Client: How does a minibinder grip a site that combines a strand's backbone, greasy side chains and a cluster of positive charges?

My target is a Brassica FBD domain-containing protein: MHCPNVEVLVLNLSSSTYALPNFIATMKKLKVVMIINHGFELTKLTNLSCLSLLPNLRRTRFEKVSITLHDIPKIHLKCLKKLSLWLCHVNDVPNELEDLDVDVSETLQSLQEIEIDYC

My starting binder: EPIDIKVLIVFVSPDNDPISIRVFLRKDEDDAVTFYVEDDDPNFKVAAASASARPADDGDAPVYILNFTTKDGREYTVVLDSDDFAFFSDDD

This is the structural model for those sequences.
Amino acid sequence: MHCPNVEVLVLNLSSSTYALPNFIATMKKLKVVMIINHGFELTKLTNLSCLSLLPNLRRTRFEKVSITLHDIPKIHLKCLKKLSLWLCHVNDVPNELEDLDVDVSETLQSLQEIEIDYC
Amino acid sequence: EPIDIKVLIVFVSPDNDPISIRVFLRKDEDDAVTFYVEDDDPNFKVAAASASARPADDGDAPVYILNFTTKDGREYTVVLDSDDFAFFSDDD
């Protein structure tokens, strides 16, 4: 799929697992990504690192998904300003979180707002 | 000054091929939002589309309800609010 001028991506899921497709990394004009699970069970998200290649990403919203916190510190989202988590499960933090706190601080320095509801 | 935003809405199902819908969103200087569905794509599988703005009953920002009906009769809904588009401006 070739949509280079798209600025907002809304992914609507209903499965138990989903890997973000690599074509997202080519959508350089994306400012907003929303990943919404409409099913009853949480969707386990993988391949979140493809979002780190998006130079204009300002906002992400996750709804009814399961993400692994260890994967989040490895993502370099330099321009992200707002992150929303609605009805999400964040998997257990590995003991190495203290080893990654410098990278997380530098990666998320642009973040202005975190919204967490019903998690 | 009005802003035209290009939106891609994808519905992924384990039982069916993914459906991709291209939408143009116009945000005017008063933050009023209008949606247009791009329907000149020969691969367009959506038979009907509607968008409405519903004022929040509890005083929150308006929500936008997008409804799509496929050619084989399946229905899809996504709800967006003004916060999803707050980061679009001339200088942002």
């Amino acid at each position: 799929m070739h949509c280079p001028n798209v600025e907002v991506l809304v992914l609507n899921l209903s499965s138990s697992t989903y890997a973000l497709p690599n074509f997202i990394a080519t959508m350089k004009k994306l400012k907003v990504v929303m990943i919404i699970n409409h099913g009853f069970e949480l969707t386990k998200l993988t391949n979140l690192s493809c979002l780190s290649l998006l130079p204009n990403l300002r906002r992400t919203r996750f709804e009814k998904v399961s993400i692994t916190l260890h994967d989040i510190p490895k993502i370099h989202l330099k321009c992200l300003k707002k992150l929303s988590l609605w009805l999400c499960h964040v998997n257990d933090v590995p003991n190495e979180l203290e080893d990654l706190d410098v990278d997380v601080s530098e990666t998320l320095q642009s973040l202005q707002e975190i919204e967490i509801d019903y998690c | 000054e009005p802003i035209d935003i290009k939106v891609l809405i994808v519905f992924v199902s384990p039982d069916n091929d993914p459906i991709s819908i291209r939408v143009f969103l116009r945000k005017d200087e008063d933050d009023a939002v209008t949606f247009y569905v791009e329907d000149d794509d020969p691969n367009f599988k959506v038979a009907a589309a509607s968008a409405s703005a519903r004022p929040a009953d509890d005083g929150d920002a308006p929500v936008y309800i997008l409804n799509f009906t496929t050619k084989d009769g399946r229905e899809y809904t996504v709800v967006l609010d003004s916060d999803d588009f707050a980061f679009f401006s001339d200088d942002d």

Consultant: It pairs its first strand with a target strand and sets a helix against the neighbouring hydrophobic and basic residues. All structures and outcomes here are computed, not measured. Residues belong to the binder unless we call them the target's.

Client: K6 touches target N5, L8 target C3, V6 and L9, and F85 target V8. Is K6R/L8R/F85S predicted to be the better binder?

Consultant: No, predicted far worse. The binder shifts, its strand pairing slips, and S85 loses contact. Replacing hydrophobic side chains with polar ones probably contributes.

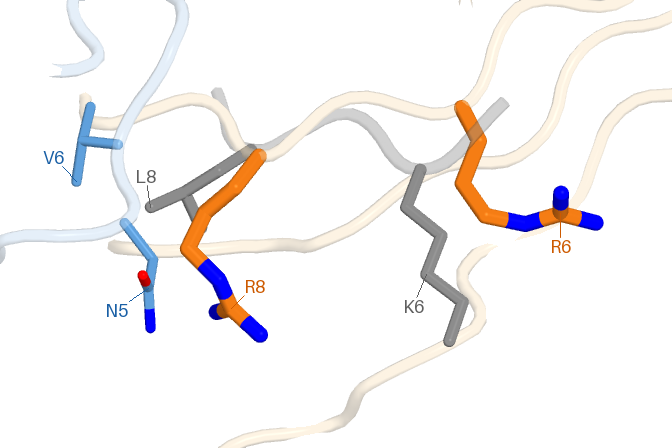
L8R and K6R near target N5 and V6, with the old binder overlaid on the new pose (old side chains gray, new orange, target residues blue). Each close-up shows one of several predicted models, with close polar atoms joined by dashes; a bond that most other predictions lack is treated as absent in the text.

Client: V7 touches target V8, loop residue N43 has no steady partner, and helix residue F88 meets target E7, V8, K31 and V32. True or false: V7I/N43E/F88V strengthens binding.

Consultant: True, predicted binding improves, and this becomes the parent sequence. I7 keeps its contact, while V88 touches target E7 and makes a backbone hydrogen bond to target K31. The smaller residue may seat the helix better, but no mutation is isolated.

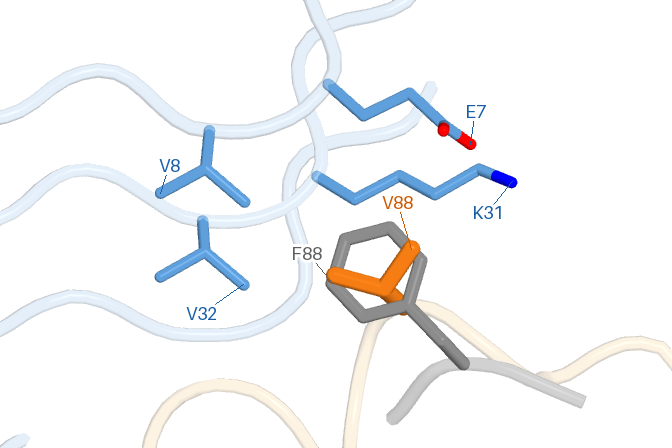
F88V beside target E7, V8, K31 and V32.

Client: L8 rests against target V6 and L9; R22 grazes target H2 and C3, and D91 target R58. I need at least the parent's binding. Does L8V/R22V/D91L clear that bar?

Consultant: Yes, it is predicted to match, though the parent stays. V8 preserves packing and pairing, so a smaller hydrophobe seems adequate.

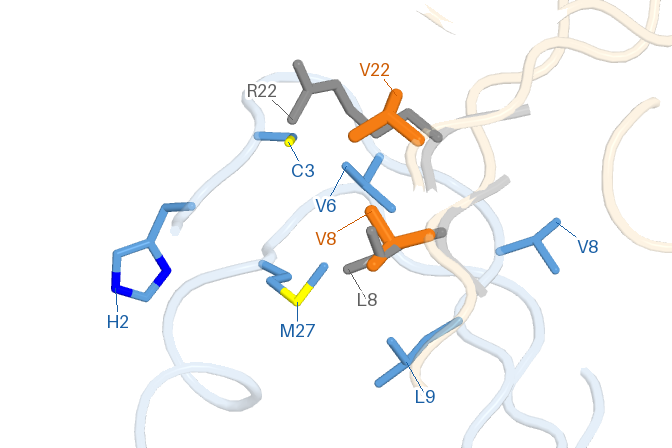
L8V and R22V with target H2, C3, V6 and L9.

Client: V10 contacts target L11, V12 target L13 and Y18, and F87 target R58, R59, K81 and K82. Would V10I/V12N/F87K compromise the hold?

Consultant: Yes, the predicted hold weakens. I10 still packs, but N12 loses target L13, and K87 keeps only a backbone hydrogen bond. Lysine may be unwelcome among those positive charges.

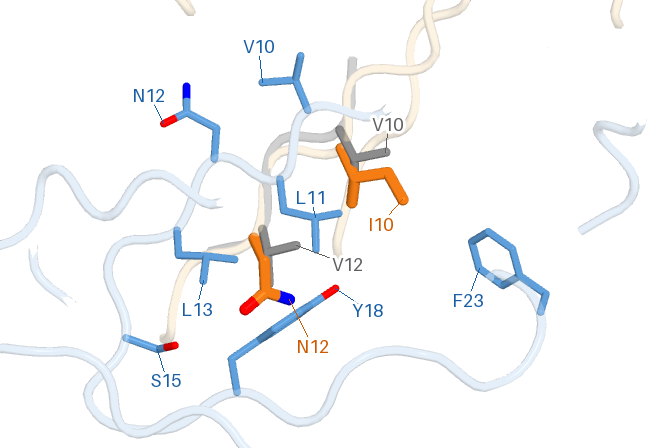
V10I and V12N near target L11, L13 and Y18.

Client: I5 brushes target E7 and V8, V12 meets target L13 and Y18, and P14 grazes target S14. Is complex formation favoured or disfavoured by I5L/V12L/P14E?

Consultant: Neither, as modelled. L12 keeps valine's contacts, plausibly because it remains hydrophobic, and E14 reaches target S15. The parent stays.

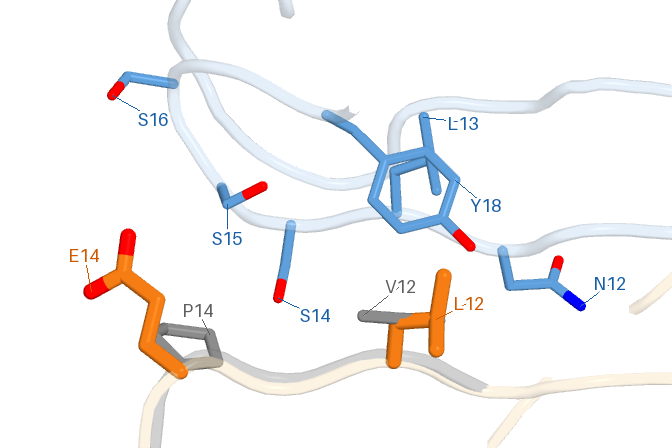
V12L and P14E with target L13, S14, S15 and Y18.

Client: F11 lies against target N12, while I5 skims target E7 and V8, and D91 target R58. Your call on I5N/F11G/D91W: keep, cut or indifferent?

Consultant: Cut; predicted binding is far worse. G11 hardly reaches target N12, N5 makes only glancing contact, and W91 has no steady partner. Glycine may both remove packing and loosen the strand.

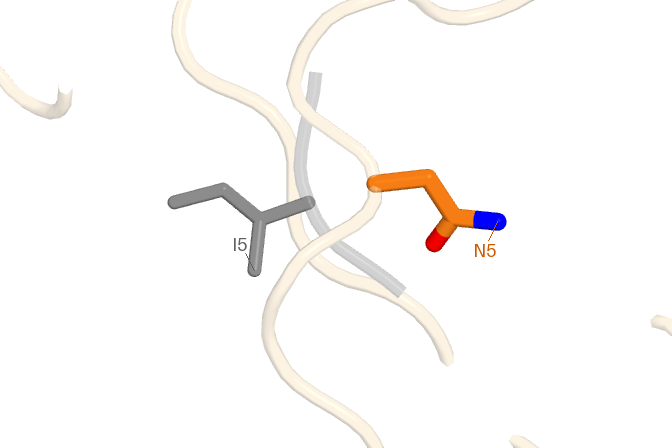
I5N, with the old binder overlaid on the new pose.

Client: In the loops, P14 grazes target S14, D90 grazes target K31 and R58, and D41 has no steady contact. Is P14E/D41S/D90S predicted to bind better?

Consultant: No, predicted comparable, so the parent stays. E14 hydrogen-bonds to the backbone of target S16, and S90 to target R58. These bonds may merely replace bonds to water.

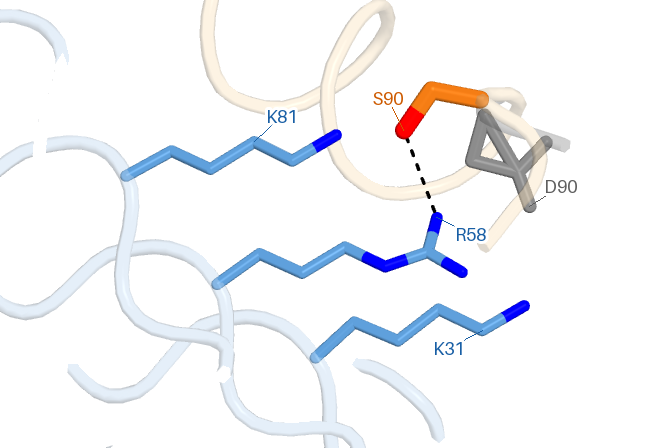
D90S near target K31, R58 and K81.

Client: L8 touches target V6 and L9, I9 covers target V10, and D90 brushes target K31 and R58. True or false: L8A/I9E/D90S strengthens binding.

Consultant: False; predicted binding is much weaker, with no reliable pose. D90S is tolerated in the previous candidate, which points to shrinking and charging the strand's hydrophobic residues.

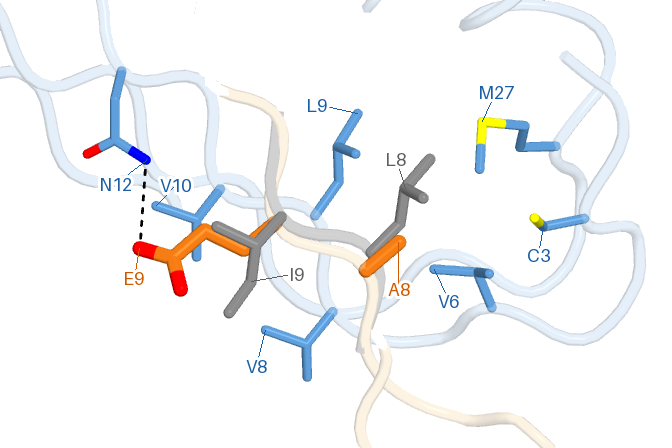
L8A and I9E with target V6, L9 and V10.

Client: V12 meets target L13 and Y18, F85 target V8 and M34, and F87 the target's basic cluster. Does V12K/F85H/F87Y at least match the parent?

Consultant: No, it is predicted to fall far short. Greater polarity at these packing positions may be responsible, but no dependable pose emerges to show it.

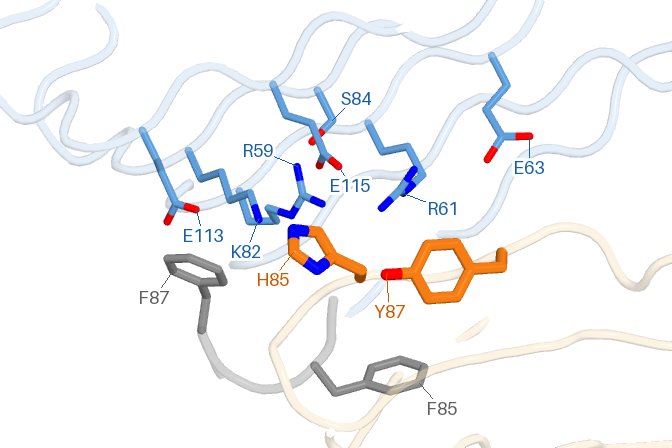
F87Y and F85H overlaid on the earlier pose, near target R59, R61 and K82.

Client: K6 touches target N5 and V6, I9 touches target V10, and D84 forms salt bridges with target R59 and R61. Would K6F/I9D/D84F compromise the hold?

Consultant: Yes, severely in the prediction, leaving the binder's placement uncertain. It probably suffers from putting charge against a hydrophobe while removing the acid that suits the arginines.

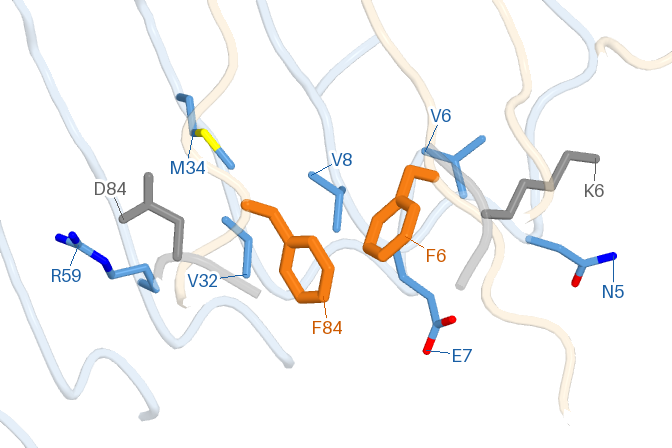
D84F and K6F overlaid on the earlier pose, near target N5, V6, M34 and R59.

Client: K6 also pairs with the backbone of target E7 and V8. On the sixth strand, V78 skims target V10 and N12, and D81 target R61. Is complex formation favoured or disfavoured by K6P/V78S/D81P?

Consultant: Favoured, as computed, making this the new parent sequence. P6 retains the pairing and adds packing against target E7, S78 hydrogen-bonds to target N12, and P81 rests on target M34 and R61. The prolines may also stiffen a useful shape, though the credit cannot be divided.

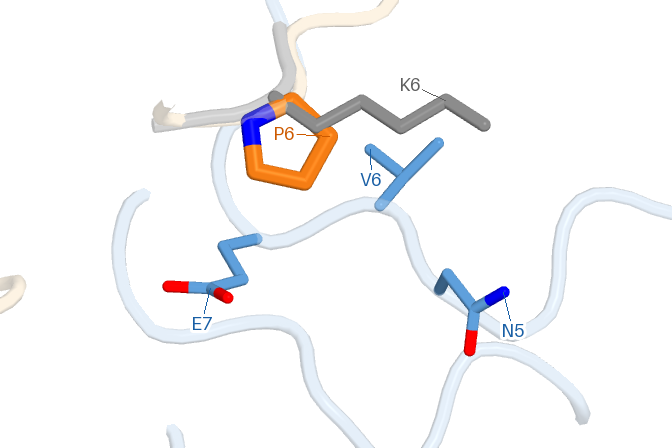
K6P beside target N5, V6 and E7.

Client: D91 now forms a salt bridge with target R58; I65 and D92 lack steady contacts. Keep, cut or indifferent on I65V/D91T/D92N?

Consultant: Indifferent; predicted binding is flat and the parent stays. T91 loses the bridge, while N92 gains a backbone hydrogen bond to target K81. The tail's contacts seem exchangeable.

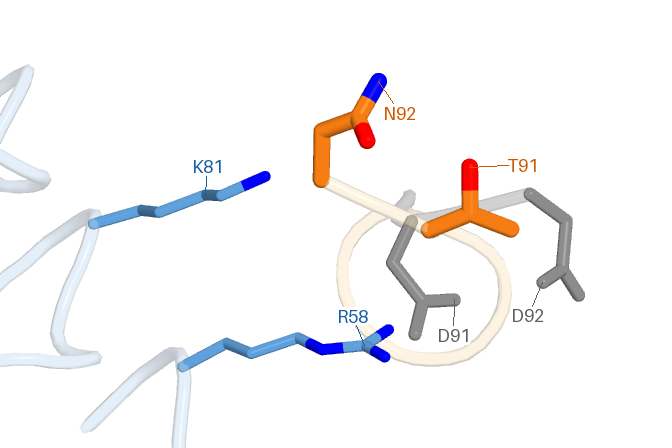
D92N and D91T near target R58 and K81, with the old binder overlaid on the new pose.

Client: V10 lies against target L11, and D83 has no steady partner. Is V10I/D83E/D92N predicted to be the better binder?

Consultant: No, predicted comparable, so it is not carried forward. I10 keeps valine's contacts, and E83 bridges to target R59, R61 and K82. The contacts don't explain why this brings no gain.

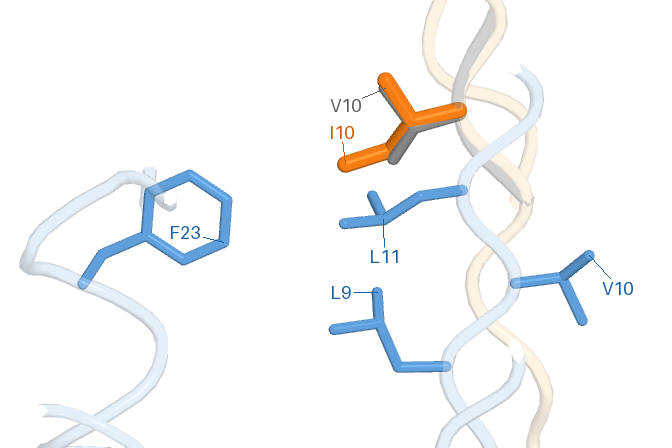
V10I with target L9, V10, L11 and F23.

Client: F11 touches target N12, F87 sits in the target's basic cluster, and A47 has no steady contact. True or false: F11N/A47K/F87E strengthens binding.

Consultant: False; predicted binding gets weaker. N11 hydrogen-bonds to target N12 and E87 bridges to target R59, but packing against target K81 and K82 disappears, along with some strand pairing. Polar bonds apparently fail to replace the aromatic surfaces.

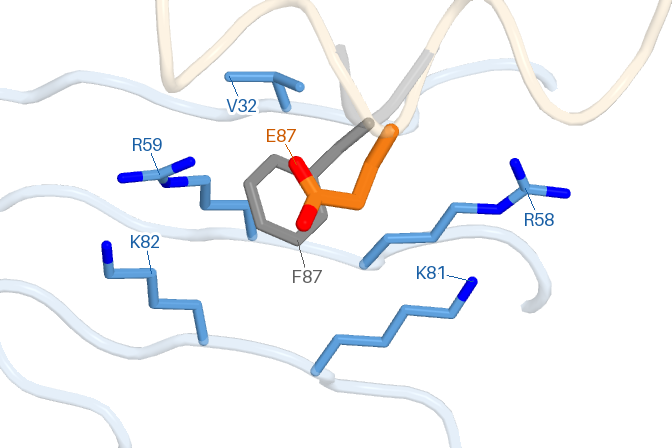
F87E among target R58, R59, K81 and K82.

Client: I9 covers target V10, F87 occupies that same cluster, and D90 bridges to target K81. Is I9L/F87N/D90P at least as good as the parent?

Consultant: No, its predicted binding falls short. L9 keeps its contact, but N87 only brushes target R59, and both the bridge to target K81 and D84's bridge to target R59 vanish. The helix is probably less well anchored.

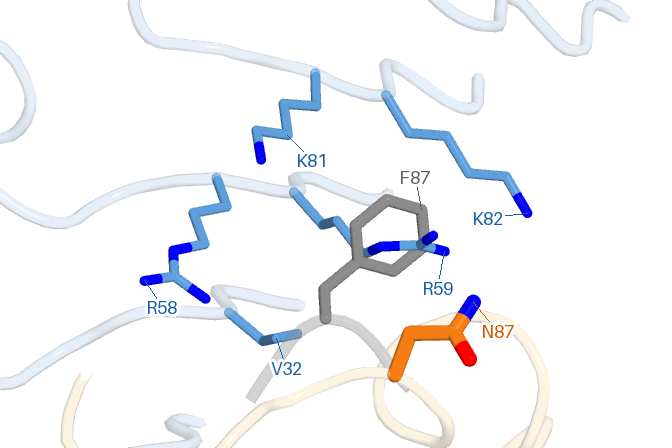
F87N among target R58, R59, K81 and K82.

Client: V10 meets target L11, F11 target N12, and D84 target M34, R59 and R61. Would V10E/F11L/D84H compromise the hold?

Consultant: Yes, the predicted loss is large, with no trustworthy pose. Charge beside target L11 and the removal of D84's acid are both plausible causes.

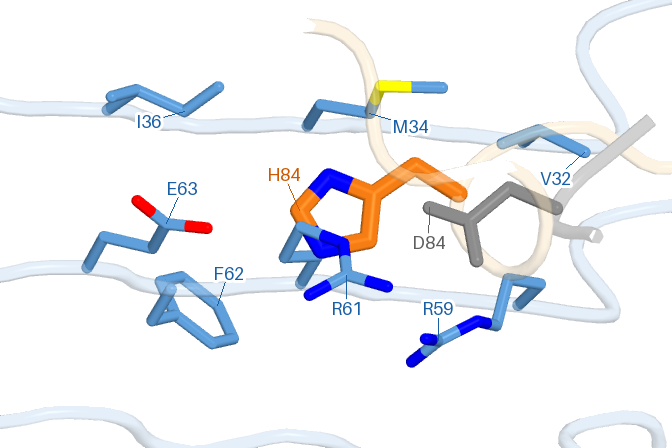
D84H overlaid on the earlier pose, near target M34, R59 and R61.

Client: Which design comes out best?

Consultant: The one carrying V7I/N43E/F88V and K6P/V78S/D81P, which has a confidently modelled interface and is predicted to bind better than the start: EPIDIPILIVFVSPDNDPISIRVFLRKDEDDAVTFYVEDDDPEFKVAAASASARPADDGDAPVYILNFTTKDGREYTSVLPSDDFAFVSDDD

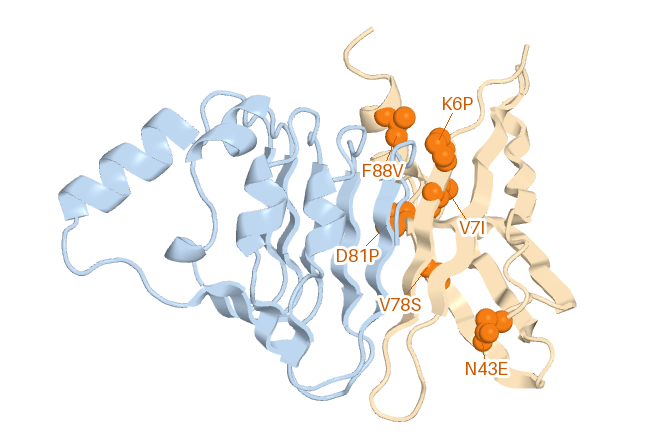
The final complex, with the target pale blue, the binder pale orange and side chains changed from the start as orange spheres.

Client: What does this target want from a binder?

Consultant: The predictions favour a strand spanning positions 6 to 12, paired with the target backbone from E7 to S14. Proline fits at 6, aliphatic side chains at 7 through 10 and at 12, and phenylalanine at 11. On the helix, they favour acidic D84 facing target R59 and R61, F85 against target V8 and M34, and F87 among the basic side chains, presumably along their greasy stems. Valine suffices at 88, and S78 and P81 add contacts nearby.

Because the mutations come in groups, individual roles remain inferences. Still, the predictions argue against charge or glycine within positions 8 to 12, against losing the acid at 84, and against more polar replacements at 85 and 87. Extra polar contacts from the loops and tail bring no clear predicted gain.